A methionine on a helix of the target, rubrerythrin, sits at the meeting point of two surfaces: a nonpolar patch and a stretch rich in glutamates. The starting design, a 73-residue minibinder, covers this site mainly with its first and fourth helices. Nothing here is measured: both the structures and the outcomes come from computational prediction.

Target sequence: MPTRVDLAELTLMDTLDLATLIEIEAYRRYNLFVEQIGSSTDAGAFFQAMVANEKKHADELAERRAALFGDTPPRVKLDDIFDVEAPDVGSTYRNMSEYKACQVALHAEKKAFDFYDRALRKVTQPDVKALFEELRDEEAEHVRMVEVIIAQLPPSARLDIEDEDDASMRMGY

Starting binder sequence: MTRAEILQFYFDISRDFRRALYRILAKSPGLSPEEQKNIKENMLDIFEAYLRIYLGDDSSGFNLDAFLEVLRR

Predicted complex (target, then binder):
Amino acid sequence: MPTRVDLAELTLMDTLDLATLIEIEAYRRYNLFVEQIGSSTDAGAFFQAMVANEKKHADELAERRAALFGDTPPRVKLDDIFDVEAPDVGSTYRNMSEYKACQVALHAEKKAFDFYDRALRKVTQPDVKALFEELRDEEAEHVRMVEVIIAQLPPSARLDIEDEDDASMRMGY
Amino acid sequence: MTRAEILQFYFDISRDFRRALYRILAKSPGLSPEEQKNIKENMLDIFEAYLRIYLGDDSSGFNLDAFLEVLRR
């Protein structure tokens, strides 16, 4: 997974702030998935539960950050870890199939796991190390839960909703 | 309970069990990898029993067994 910064060169504060941004992005992502898909299917119910879960993660990380570093301004942005993926929220998430949403979630949860696993090679402060170990293990669990959901999707849920805009674009107007 | 409420409850209490497990293993440095695995499996058996008692028979058609198996891996 490419990254814009070397995790080994980050301070503890920067690492906590990046972790918090990752969890905030996850919170926003799962809110958007619930808005698009609803919460009545297994995938939608998972996304709805993840909204609260990811907010709790972000709050726990922010608590550790505040306890150690107070109000010192953050120095990192999400672009520092992930390629900026600005999915066309109106287009990509409007007609998104459950399968496509699960694939996006799977990729994102794997990247979050990789971040925590790599950060743990350097983080030694006991409270942060313990929290990162918990979060890394939760991300691995989330990957497996998404895989379970994907394996149980009916064939119809694997089809993308037809994108009428693509058909219009081919007409050349 | 909705499926989302069941999963939220699952996330909340599974975190507590994971924290308890890590504390036990941290205070037990002489355990072999097999002994650590056995402790984890025994705690997961208790967690599963607790979750099933708390949720009762109504899991809203949710495949709870598949997610409980995820924890054992």
């Amino acid at each position: 997974m490419p990254t814009r910064v070397d995790l080994a060169e980050l301070t503890l504060m920067d690492t906590l702030d990046l972790a918090t941004l990752i969890e905030i992005e996850a919170y926003r992502r799962y809110n958007l998935f619930v808005e698009q898909i609803g919460s009545s299917t297994d995938a939608g119910a998972f996304f709805q539960a993840m909204v609260a879960n990811e907010k709790k993660h972000a709050d726990e990380l922010a608590e550790r950050r505040a306890a150690l570093f107070g109000d010192t301004p953050p120095r990192v942005k999400l672009d520092d870890i992930f390629d900026v993926e600005a999915p066309d929220v109106g287009s990509t998430y409007r007609n998104m199939s459950e399968y496509k949403a699960c694939q996006v979630a799977l990729h994102a949860e794997k990247k979050a796991f990789d971040f925590y696993d790599r950060a743990l090679r350097k983080v030694t402060q006991p409270d942060v190390k313990a929290l990162f170990e918990e979060l890394r293990d939760e991300e691995a669990e989330h990957v497996r839960m998404v895989e379970v959901i994907i394996a149980q999707l009916p064939p119809s849920a694997r089809l993308d909703i037809e994108d009428e805009d693509d058909a219009s674009m081919r007409m050349g107007y | 309970m909705t499926r989302a409420e069941i999963l939220q409850f699952y996330f909340d209490i599974s975190r507590d069990f994971r924290r308890a497990l890590y504390r036990i293993l941290a205070k037990s440095p002489g355990l072999s990898p097999e002994e650590q695995k056995n402790i984890k499996e025994n705690m997961l058996d208790i967690f599963e029993a607790y979750l099933r008692i708390y949720l009762g028979d109504d899991s809203s058609g949710f495949n709870l067994d598949a997610f409980l198996e995820v924890l054992r891996r």

Each design is built from and compared with the baseline, the best design so far. Mutations are always in the binder, and the residues they are said to contact are the target's.

## Design 1

What does Q8→N + F11→K + V70→A do? On helix 1, Q8 grazes target A49 and A52, while F11 nestles among F46, A49, M50, N53, H142 and M145. On helix 4, V70 meets E141, R144 and M145.

The design underperforms badly in silico, with no reliable binding pose. Putting a charge in largely nonpolar surroundings may be costly, but the mutations are not separated here.

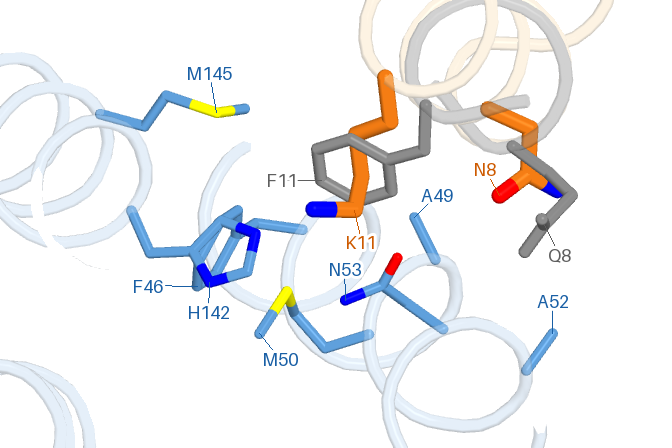
F11→K and Q8→N, old side chains gray and new ones orange, with target residues including F46, A49 and M145 in blue. The close-ups each come from a single predicted structure, whose polar contacts are dashed; a bond that most other predictions lack is treated as absent in the text.

## Design 2

How does Y22→F fare? Y22, on helix 1, rests against target E134 and hydrogen-bonds to D137.

It underperforms by a wide margin, and the model cannot place the binder with confidence. Only a hydroxyl is removed, which suggests that its bond to D137 matters.

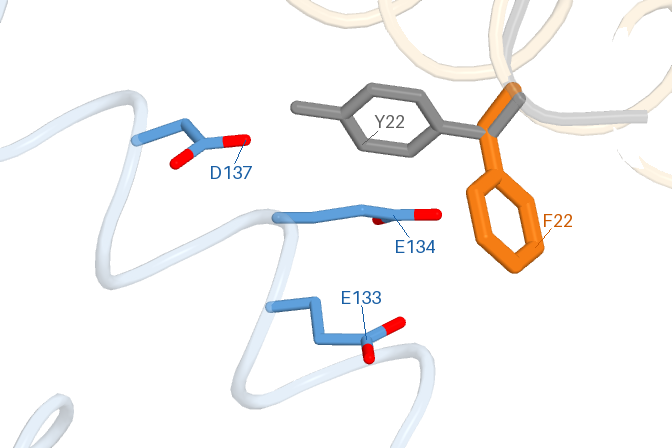
Y22→F, overlaid on the baseline pose, beside target E133, E134 and D137.

## Design 3

What follows from R3→E + R15→I + F67→I? On helix 1, R3 bonds to the target's S40 backbone and pairs with D42, while R15 lies against K56, bonds to H57 and pairs with E60 and E138. On helix 4, F67 covers M145, V148 and I149.

In silico, this heavily underperforms and yields no dependable pose. Losing both arginines' salt bridges and bringing an acid toward D42 are plausible causes.

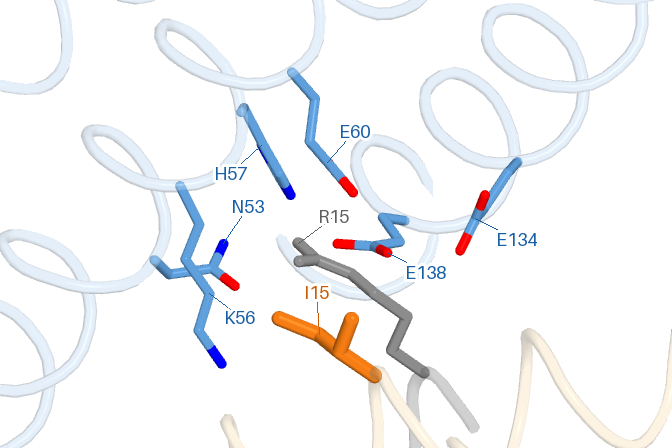
R15→I near target K56, H57, E60 and E138.

## Design 4

And R3→Q + R18→A + F67→Y? R3 holds target S40 and D42, R18 on helix 1 forms salt bridges with E138 and E141, and F67 lies on the nonpolar patch.

The result underperforms severely, leaving the pose uncertain. Neutral side chains cannot keep the salt bridges, though the added hydroxyl could also contribute.

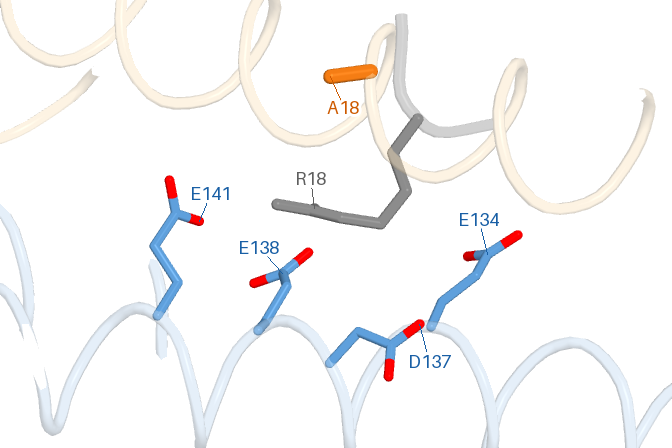
R18→A, overlaid on the baseline pose, near target E138 and E141.

## Design 5

What does V70→A do alone? The valine touches target E141, R144 and M145.

The design performs about level with the baseline and is not kept. A70 makes a backbone hydrogen bond to target R144, while binder R18 loses its salt bridge to E138. Valine's extra bulk appears dispensable.

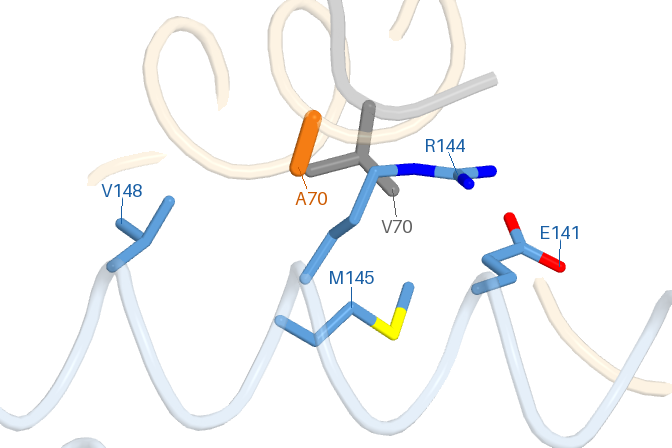
V70→A beside target E141, R144, M145 and V148.

## Design 6

How about Y10→W + R15→P + R18→Q? Y10, on helix 1, bonds to target E141 and leans on M145. The arginines between them pair with E60, E138 and E141.

It greatly underperforms, and no trustworthy pose emerges. Both positive charges go, and proline, lacking a backbone NH, may also distort the helix.

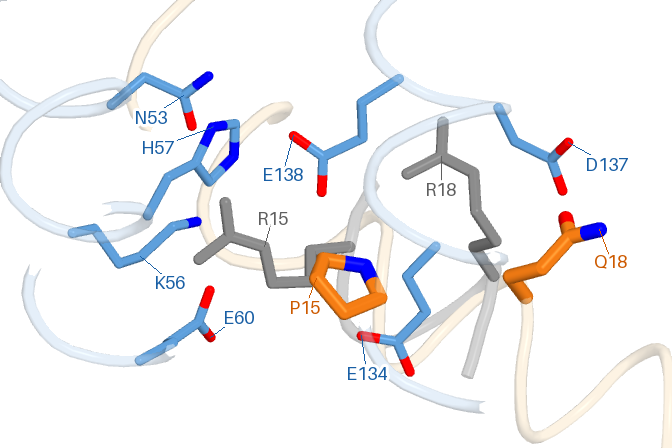
R15→P and R18→Q near target H57, E60 and E138.

## Design 7

What happens with F11→K + A66→P + V70→A? F11 sits between target F46, N53 and M145, A66 on helix 4 skims V148 and Q152, and V70 lies by R144.

Computed performance is roughly unchanged, so the baseline stays. K11 bonds to target N53, pairs with E138 and lies along H142 and M145, while binder R18 loses E138. P66 settles against V148 and Q152, and A70 just reaches V148. Lysine can evidently find polar partners here, so its charge alone does not explain design 1.

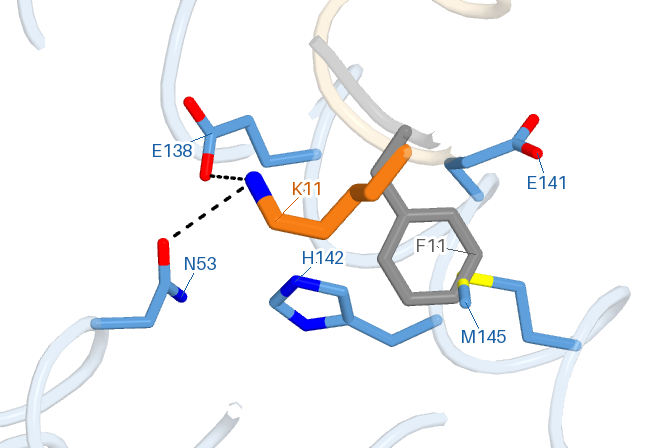
F11→K, with the old binder overlaid on the new pose, near target N53, E138, H142 and M145.

## Design 8

Where does F11→H + R18→H lead? F11 contacts the target around F46 and M145, and R18 pairs with E138 and E141.

This pair underperforms sharply in silico, without a credible pose. Histidine, polar yet mostly uncharged, probably replaces neither the greasy ring nor the long cation well.

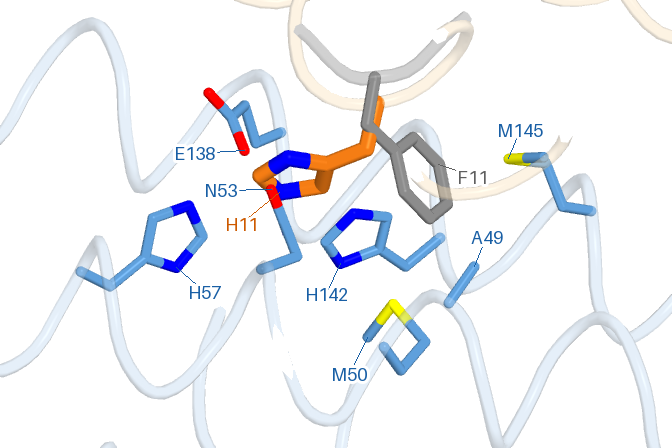
F11→H, overlaid on the baseline pose, near target N53, H142 and M145.

## Design 9

What comes of F11→Y + R19→K + F67→R? Both phenylalanines touch target M145. R19, on helix 1, pairs with E60 and E134, close to the like-charged R64.

The design underperforms by far, and its placement is unresolved. Arginine on the nonpolar patch is one suspect, although any of these mutations could contribute.

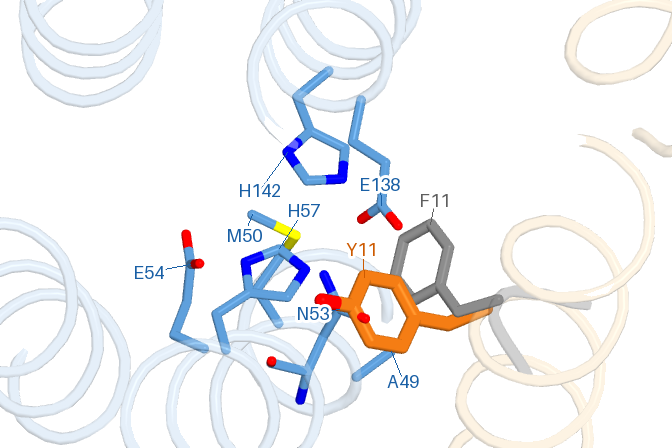
F11→Y, overlaid on the baseline pose, near target M50, N53 and H142.

## Design 10

How does Q8→N + F11→L compare? Q8 only brushes target A49 and A52, whereas F11 reaches F46, A49, M50, N53, H142 and M145.

It outperforms the baseline in silico, and both mutations carry forward. N8 rests on A49, and L11 keeps A49, N53 and M145. Elsewhere, binder R15 loses target E60 and binder F62 loses D42. An aromatic ring seems unnecessary at position 11, but the contacts do not explain the gain.

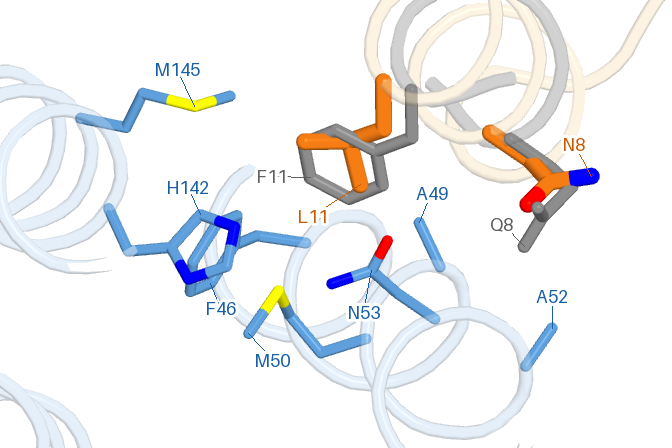
F11→L and Q8→N near target A49, N53 and M145.

## Design 11

What is the effect of L7→I + A66→P + V70→A? L7, on helix 1, touches target A45 and F46. A66 skims V148 and Q152, and V70 meets R144 through packing and a backbone hydrogen bond.

The combination outperforms the baseline and replaces it. I7 adds target A49, P66 sits against V148, and A70 keeps the backbone bond. Binder F62 regains D42, while L11 gives up A49. A closer nonpolar fit may be responsible, with no single mutation isolated.

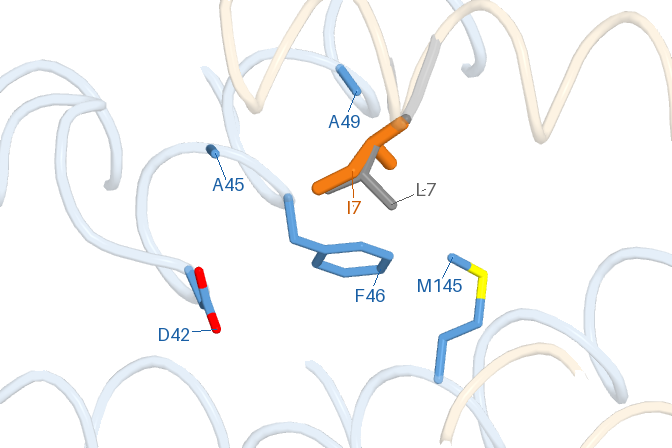
L7→I beside target A45, F46 and A49.

## Design 12

What about R3→T + Y10→K? R3 engages target S40 and D42, and Y10 leans on M145.

In silico, it underperforms markedly. T3 touches only A45, and K10 finds no lasting partner. Binder Y22 gains target E133, but R15 loses N53, and both R15 and R18 lose E138. The disturbance seems to spread along helix 1.

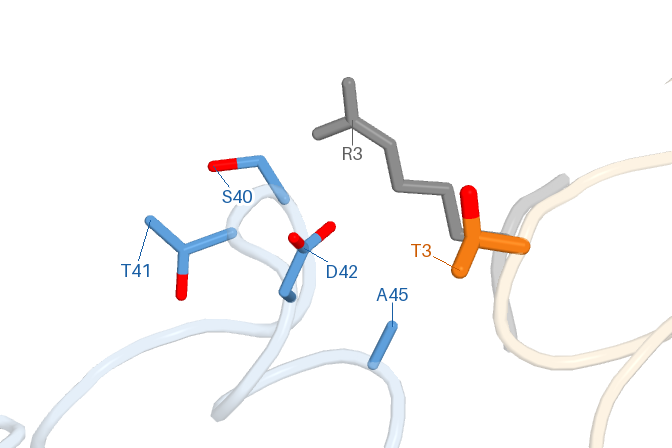
R3→T near target S40, T41, D42 and A45.

## Design 13

How does R3→Q + R18→Y + P66→H turn out? R3 holds target S40 and D42, R18 lies against D137 and pairs with E138 and E141, and P66 touches V148.

It strongly underperforms, with no convincing pose. As in design 4, the same two arginines are gone, which points to lost charge pairing.

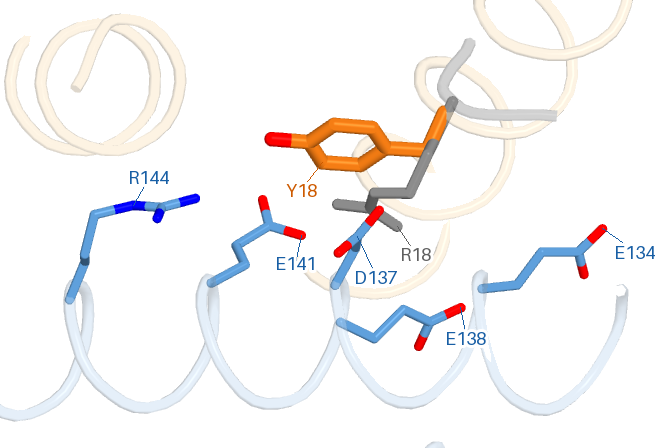
R18→Y, overlaid on the baseline pose, near target D137, E138 and E141.

## Design 14

What does R18→E + F67→H bring? R18 pairs with target E138 and E141, while F67 covers M145, V148 and I149.

This design underperforms by a large margin. E18 pairs with target R144 but sits near the like-charged E141, and H67 misses I149. Despite some new packing elsewhere, binder L11 and R15 lose N53, and R19 loses E60. Repulsion and poorer nonpolar coverage may both contribute.

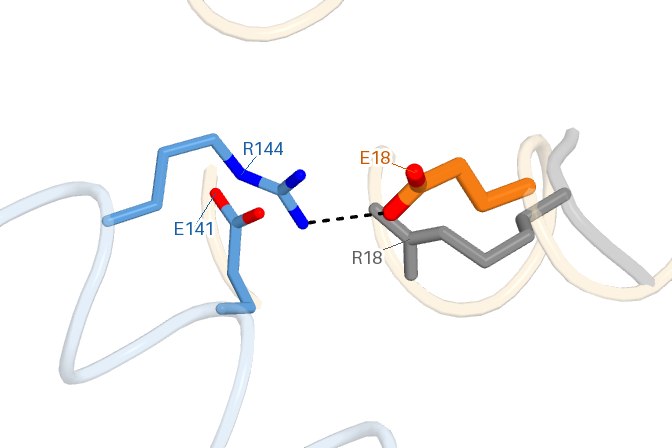
R18→E, with the old binder overlaid on the new pose, beside target E141 and R144.

## Design 15

And Y10→N + F67→M + R73→D? Y10 and F67 share target M145, while R73, at the binder's tail, grazes R144 and E147.

The variant underperforms steeply and cannot be positioned reliably. Removing both rings from around M145 is a possible reason.

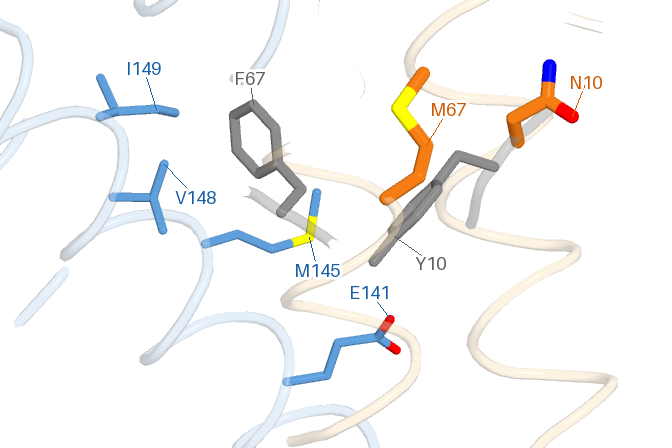
F67→M and Y10→N, overlaid on the baseline pose, near target E141, M145, V148 and I149.

## Design 16

What does N63→Y change? N63 lies in a loop, with no persistent target contact.

It underperforms drastically in silico. Y63 reaches target D42, but binder F62 loses that contact and R3 loses its bond to the S40 backbone. The new ring appears to displace more useful interactions.

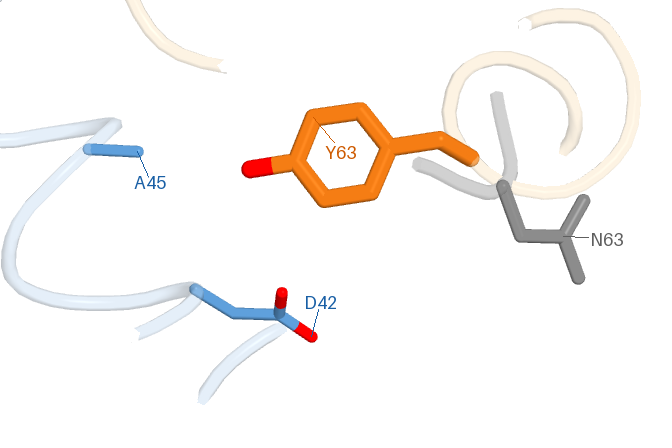
N63→Y beside target D42 and A45.

## Design 17

How does G61→V fare? G61, on helix 3, has no stable partner on the target.

The design outperforms in silico and becomes the baseline. V61 has no steady partner either, though binder A70 now rests against target R144. Valine might stiffen the binder locally, but the contacts leave the reason open.

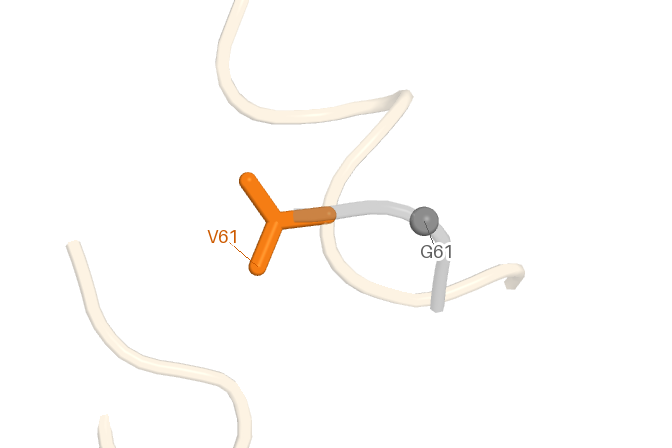
G61→V, with no target residue near enough to draw.

## What the target wants

Design 17 is the best overall. It carries L7→I + Q8→N + F11→L + G61→V + A66→P + V70→A and far outperforms the start in silico, with a confidently predicted interface.

Final binder sequence: MTRAEIINFYLDISRDFRRALYRILAKSPGLSPEEQKNIKENMLDIFEAYLRIYLGDDSSVFNLDPFLEALRR

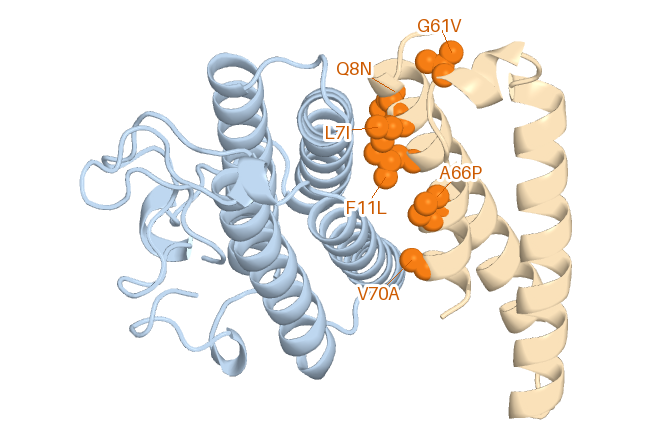
The final complex, target pale blue and binder pale orange, with side chains that differ from the start as orange spheres.

The predictions favor arginines facing the target's acids: binder R3 at D42, R15 and R18 at E138, R18 also at E141, and R19 at E60 and E134. That evidence comes from combined mutations, whereas the preference for Y22's hydroxyl, bonded to target D137, is tested alone.

They also favor nonpolar cover, with binder I7 against target A45, F46 and A49, and binder Y10, L11 and F67 around M145. Position 11 accepts leucine and, in one combination, lysine. The best design has proline at 66, a small side chain at 70 and valine at 61, away from the interface. The changes the predictions discourage are neutralizing or reversing those arginines, replacing the rings at 10 and 67 (tried only alongside other mutations), and crowding target D42 with a tyrosine at 63.